# Nanobody replacements against a bacterial dehydratase

An isoleucine on a helix near the N terminus, a branched hydrophobic side chain among several polar neighbours, marks the site considered here. The target is 4a-hydroxytetrahydrobiopterin dehydratase from Betaproteobacteria bacterium, and the binder is a 119-residue nanobody (VHH).

Target sequence: MQTIDPEAFMIQLNQALDDALIGPNGWRLVDEKACIERRYSFGNFRSCFAFMTQMALYSEHHDHHPCWQQDGSHLVIELHSHDVAGLSKRDLNWAIEAERLYGKSNPSGDDQSKNAL

Starting nanobody: QVQLVESGGGLVQPGGSLRLSCAASGSISSLSMVGWYRQAPGEQRESVASMFRNGEILYADSVKGRFTISRDNAKNTVALQMNSLKPEDTAVYYCHANRYRRDGLLKYWGQGTQVTVSS

Here is the predicted structure of the unmutated complex.
């Protein structure tokens, strides 16, 4: 497992995700640490927990787990790879899957061409 | 602000080669990434090759082994050597650069240069 330079990581993530999902209203680097953060809001607790359940199954399948905090219908996620003390491709793939599932759970969004694959 | 100007596009037969060049108005060494994207008619713009500040390089799977990205910091240019060209490589190629900041990405695009691979 190789670490990815934090700036390179965010740019690679943007190659897979829409621009709106990179920055303070999406995925961001935390305090120049090799750690990224995402904040999600859901319509209710049930939707938040359903999303977490799906991502927990993904996490178990890929042997890669977030650090996250849930409060009501809000979820804060921190990602990094403990075994390499930084960001890796597993974090990249996890974030991409999270956005795919979040988009399905909240289909009020527009047609974002970048996410077609 | 960084301005990017591409050159080197054109018409080439399948199996041929082209070299694209991108001249930058600002220092490319201060950018988080410089690279090339392409867009075929009716398609989404896609990454072709990216070179990061730390020297790491990424290629799209469809071009690995055929395309080579390089840069010349003294001339402030980025190049894309395209070998073994195929009709599916036909697209407008854009020089692209990013600067990542805590408040998001700053993105710079060139005007694009047409590459056509046809007999």

All structures and binding effects are model predictions, and experiments might show something different. Each candidate is made from the working design, the best so far, and compared with it. Replacements always refer to the binder, which is numbered sequentially and not by an antibody scheme.

## Positions across the three binding loops

The first candidate, S32N/F52D, is predicted to bind more weakly than the starting design. It puts a larger polar group in CDR1 and exchanges an aromatic ring in CDR2 for a negative charge. Neither design has a reliable placement on the target, so contacts cannot explain the difference.

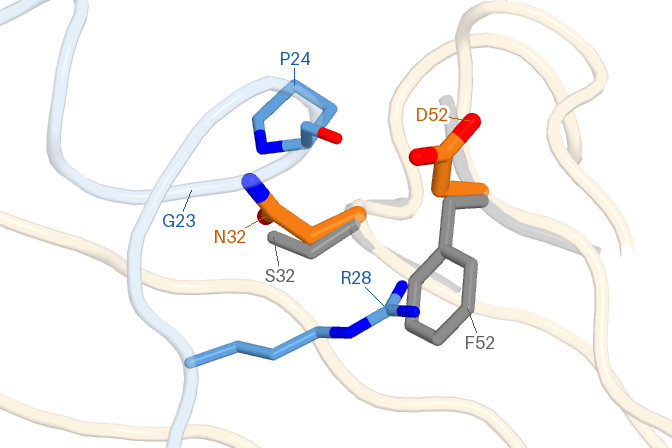
S32N/F52D near target G23, P24 and R28, with the old binder overlaid on the new pose, old side chains in gray, new ones in orange and target residues in blue. Each close-up shows one of several predicted models, with close polar atoms joined by dashes; some don't hold up in repeat predictions, and the text doesn't count them.

With F52I/Y100E/K107I, predicted affinity is lower. Two aromatic rings disappear, and CDR3 becomes more negative by gaining a glutamate and losing a lysine. The binding mode stays uncertain, and the three effects cannot be separated.

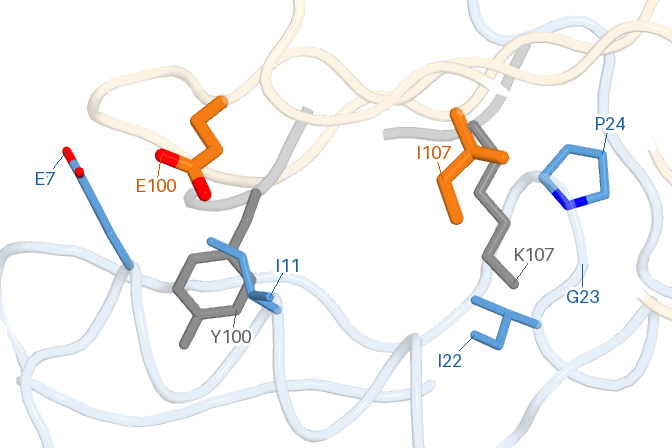
Y100E and K107I with target E7, I11, I22, G23 and P24, the old binder superimposed on the new pose.

The CDR3 pair Y100I/L105H is inferior by the score. One position trades a phenol ring for a branched hydrocarbon, while the other trades a hydrocarbon for a polar ring. No dependable structure shows which change matters.

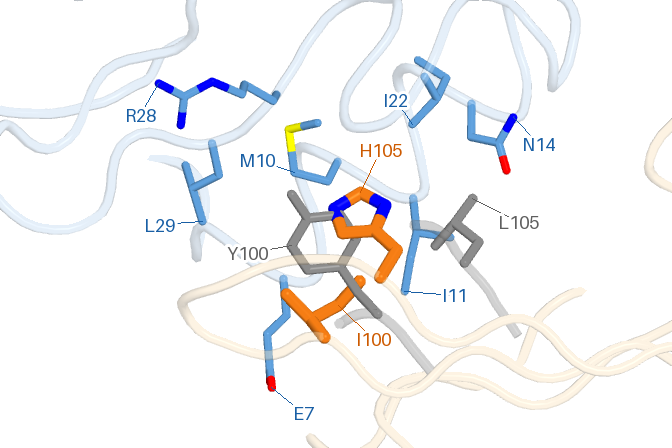
Y100I/L105H among target E7, M10, I11, N14, I22 and L29.

R53S, alone in CDR2, is predicted to diminish binding. Serine lacks both the reach and the positive charge of arginine. Either could matter against a target with many acidic residues, although no partner can be assigned at this stage.

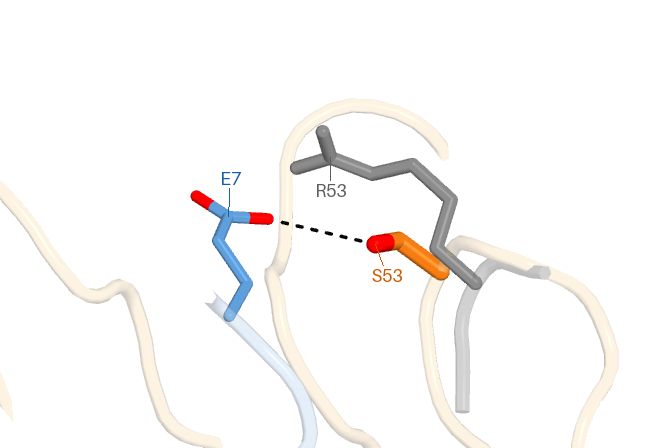
R53S shown with target E7.

In CDR1, S32W gives lower predicted affinity. Tryptophan offers far more surface to bury than serine but also needs far more room, and the added bulk does not settle the nanobody into a clear orientation.

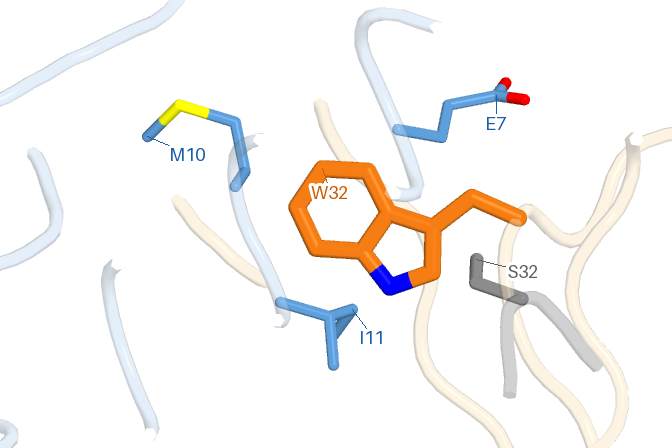
S32W with target E7, M10 and I11.

The R53N candidate is predicted to bind more weakly. Asparagine, like serine, can form hydrogen bonds but is short and neutral. The two results suggest that polarity alone does not substitute for arginine, an inference made without trustworthy contacts.

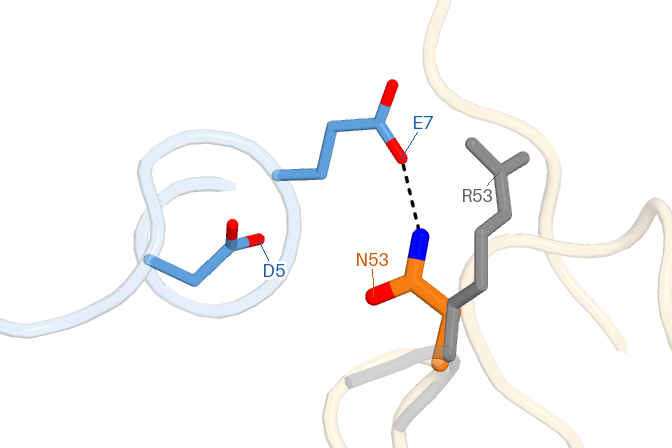
R53N alongside target D5 and E7.

L105A trims a CDR3 side chain to a methyl group and is inferior by the score. Loss of hydrophobic surface is a possible cause, but the complex is too uncertain to confirm it.

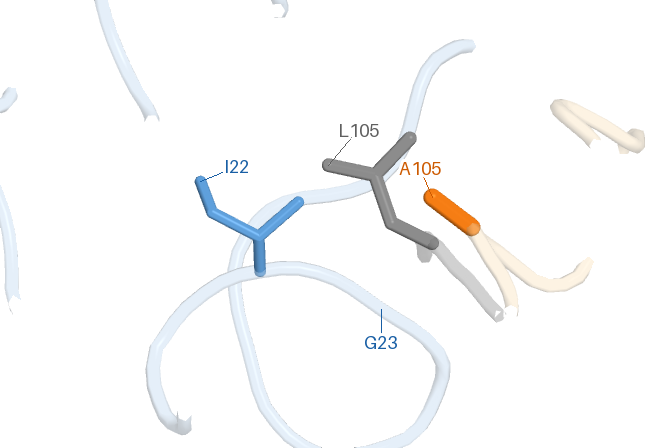
L105A with target I22 and G23, the old binder overlaid on the new pose.

Together, Y100H/K107D are predicted to diminish binding. CDR3 receives a smaller ring at one position and a reversed charge at the other. As the docking remains unresolved, neither can be singled out.

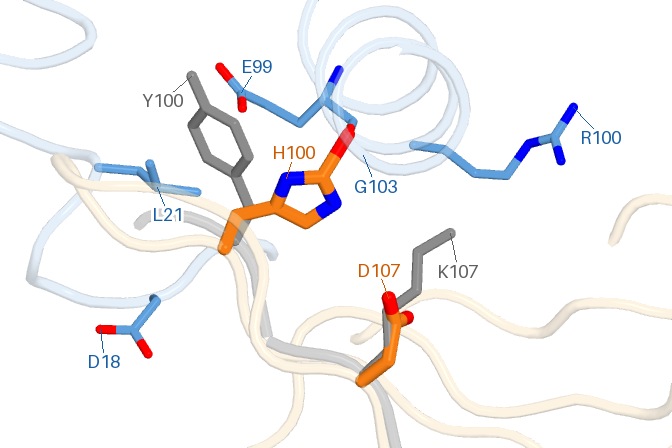
Y100H/K107D with target D18, L21, E99, R100 and G103, the old binder laid over the new pose.

For L105W, predicted affinity is lower. Leucine thus outperforms both the much smaller alanine and the much larger tryptophan, so side-chain area alone does not seem to govern this position. There is again no reliable geometry to inspect.

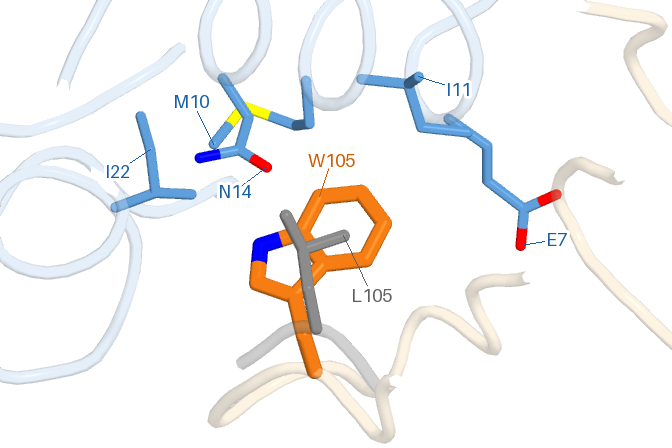
L105W amid target E7, M10, I11, N14 and I22.

Y100Q/R102Q is inferior by the score. Neutral amides take the place of an aromatic ring and a positive charge in CDR3, and the modelled complexes are too doubtful to reveal what is lost.

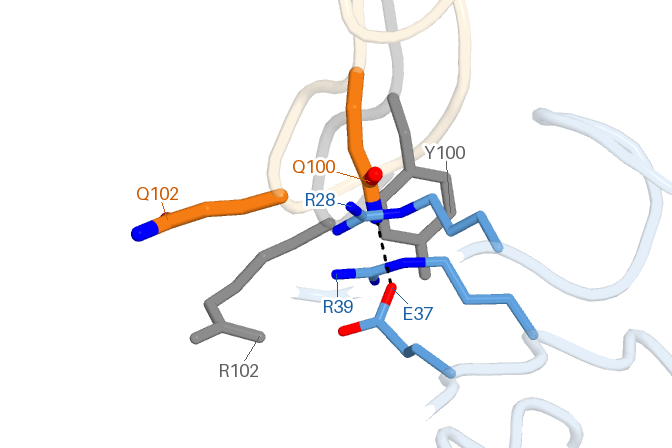
Y100Q/R102Q with target R28, E37 and R39, the old binder superimposed on the new pose.

At the end of CDR2, L58Y is predicted to diminish binding. Tyrosine is longer, flatter and more polar than leucine, but the structural reason for the decline is unknown.

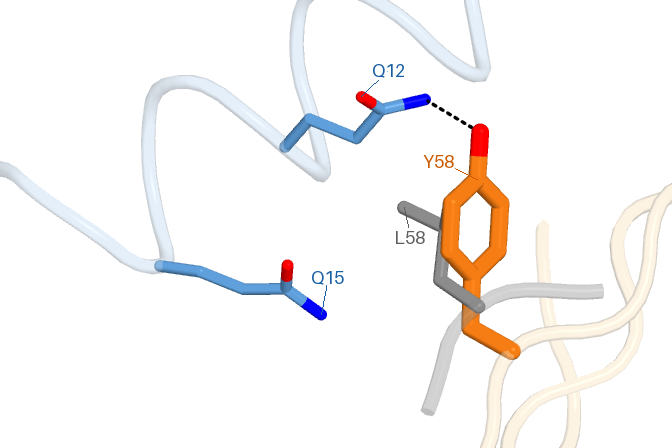
L58Y beside target Q12 and Q15.

The candidate carrying D103V is predicted to bind more weakly. Exchanging this CDR3 carboxylate for a small hydrophobic group leaves the placement ambiguous, with no contacts to interpret. The starting sequence is still the working design.

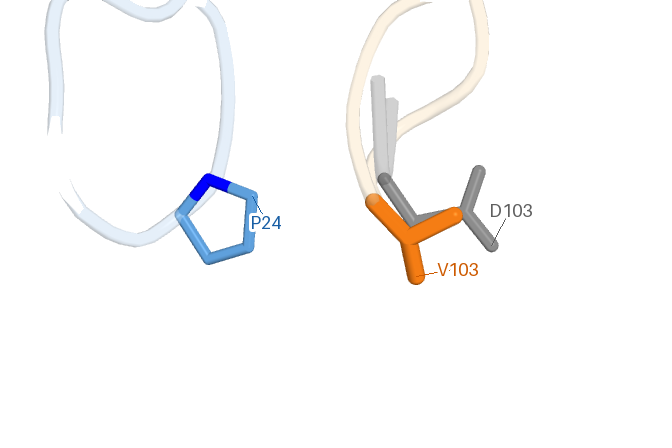
D103V shown with target P24.

## Side chains facing the target helix

With L105F in CDR3, predicted affinity is far higher, and the candidate becomes the working design. The leucine version has no reliable placement, whereas F105 sits against target M10, I11 and N14 on the helix and I22 in the following loop.

These residues offer a largely hydrophobic surface, well suited to a phenyl ring. Because alanine and tryptophan both fall below leucine, the likely explanation is a specific fit: phenylalanine may cover the patch better than the aliphatic side chains, without the bulk of an indole. The polar histidine is consistent with this reading, though it appears only alongside Y100I.

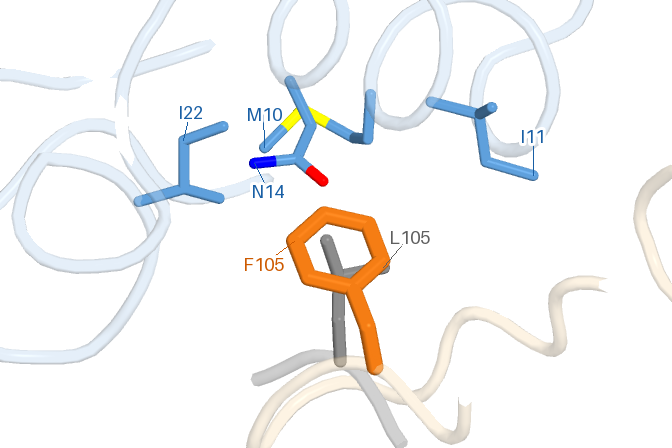
L105F with target M10, I11, N14 and I22.

N98V/D103N, also in CDR3, is predicted to boost binding and is carried forward. Binder position 98 rests on target I11 both before and after, but valine presents a hydrocarbon to the isoleucine where asparagine presents a polar amide. D103 has no persistent target contact, and N103 only grazes target P24. Elsewhere, binder Y100 loses its contact with target L29.

A better hydrophobic match at target I11 is a plausible source of the gain. Removing the negative charge could also contribute, and this candidate does not distinguish the two.

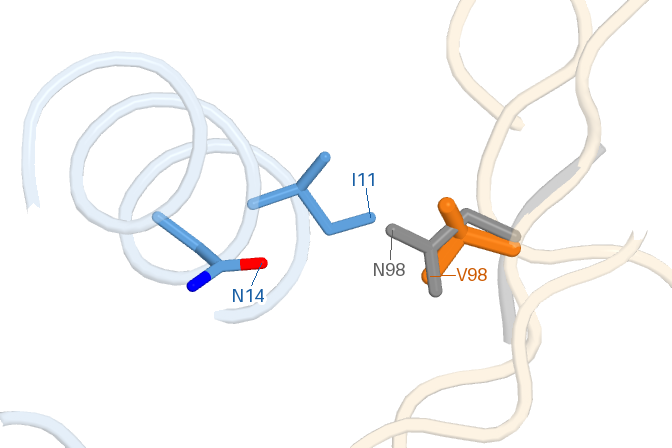
N98V alongside target I11 and N14.

The CDR1 replacement M33W is far inferior by the score. In the working design, M33 lies against target I11, as do binder V98 and F105. With tryptophan, the complex no longer has a dependable arrangement. A rigid double ring probably cannot fit where flexible methionine shares the isoleucine with other side chains, and M33 is retained.

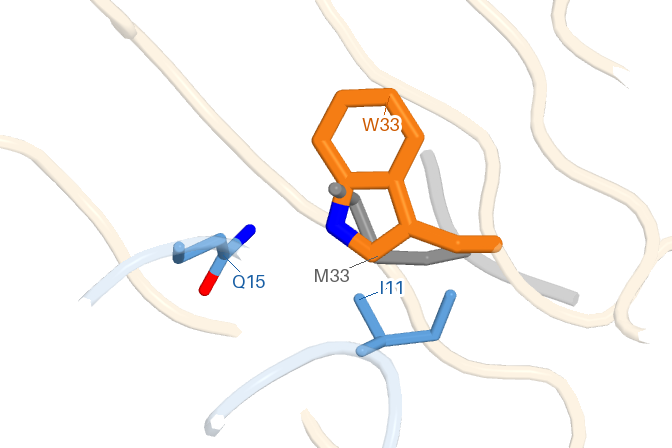
M33W with target I11 and Q15.

## CDR3 and the edges of the site

The Y100F/R102S/G104I candidate is predicted to bind more tightly and becomes the working design. F100 keeps the contacts that tyrosine makes with target E7 and M10 and adds one with L29. R102S gives up a salt bridge to target D31, and the serine finds no lasting partner. Position 104 has no steady contact with the target as either glycine or isoleucine.

The unchanged binder N103 now lies against target R28 and L29 and forms a hydrogen bond to the L29 backbone. One interpretation is that CDR3 settles differently against this target loop, more than offsetting the lost salt bridge. Removing the tyrosine hydroxyl may suit the nearby hydrophobic side chains, and replacing glycine may restrict the binder's backbone, but no single replacement can be credited.

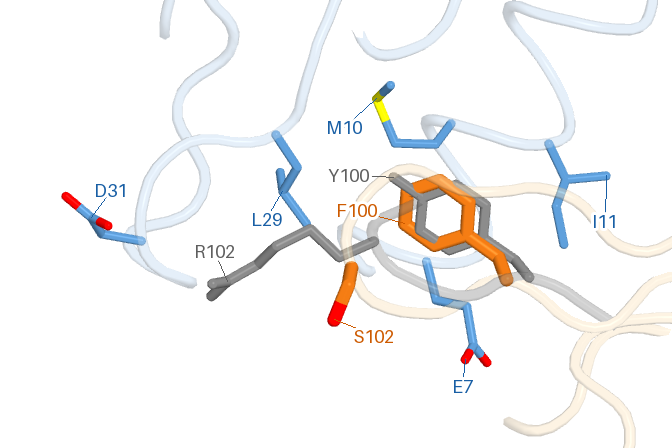
Y100F and R102S with target E7, M10, I11, L29 and D31.

R99H/K107R leaves predicted affinity about the same, so the working design stays as it is. Binder position 99 makes no consistent target contact with either side chain. K107 forms a hydrogen bond to target N14 and a salt bridge with D19, and arginine preserves both while adding some packing against D19. Either long, positive side chain appears able to serve here, although opposing effects of the two replacements cannot be excluded.

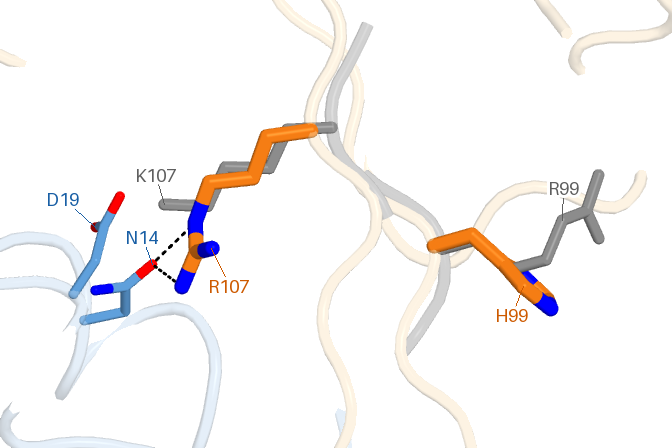
R99H/K107R shown with target N14 and D19.

N103D/I104G restores two starting residues and is predicted to diminish binding sharply, so it is not kept. N103 contacts target R28 and L29 and bonds to the L29 backbone, whereas D103 merely brushes P24. Aspartate resembles asparagine in shape but lacks its side-chain hydrogen-bond donor and is more costly to remove from water. Glycine may also loosen the loop, which would let position 104 matter without touching the target. The loss could come from either replacement or both.

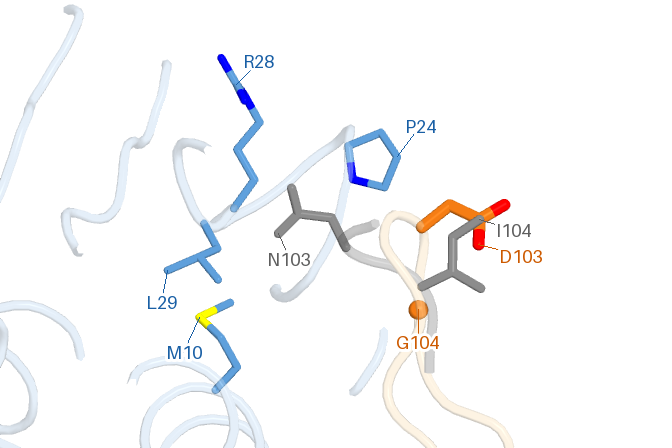
N103D/I104G with target M10, P24, R28 and L29.

## The interface as a whole

The best design overall carries N98V/Y100F/R102S/D103N/G104I/L105F, all in CDR3. Its predicted affinity is far higher than that of the starting nanobody, and its interface is modelled with moderate confidence.

Final nanobody: QVQLVESGGGLVQPGGSLRLSCAASGSISSLSMVGWYRQAPGEQRESVASMFRNGEILYADSVKGRFTISRDNAKNTVALQMNSLKPEDTAVYYCHAVRFRSNIFLKYWGQGTQVTVSS

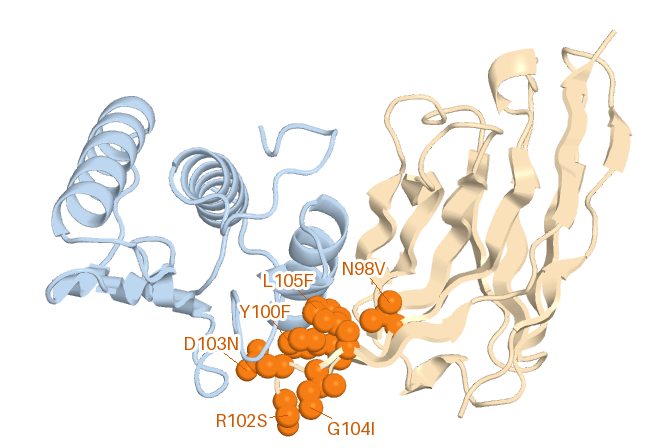
The final complex, with the target in pale blue, the binder in pale orange and side chains that differ from the start as orange spheres.

The predictions favor a binder that surrounds target I11 with well-fitted hydrophobic side chains. Binder M33, F52, V98 and F105 all meet this residue, and F52 also covers target A8 and Q12. Phenylalanine at binder position 105 has the clearest support, since it produces a large predicted gain on its own. Binder F100 extends the packing to target E7, M10 and L29, while binder L58 rests on target Q12.

Around this core, the predictions favor complementary polar groups. Binder S32 and the positive R53 engage target E7 through a hydrogen bond and a salt bridge, respectively, and binder S50 bonds to target Q15. Lysine or arginine at binder position 107 pairs with target N14 and D19. A neutral amide at binder position 103, accompanied by I104, suits the target loop at R28 and L29, although that evidence comes from combined replacements.

The changes to avoid, by these predictions, are tryptophan at binder positions 32, 33 or 105, alanine at 105, tyrosine at 58, short neutral side chains at 53, and the aspartate–glycine pair at 103 and 104. On this surface, matching shape and charge appears to count for more than adding bulk.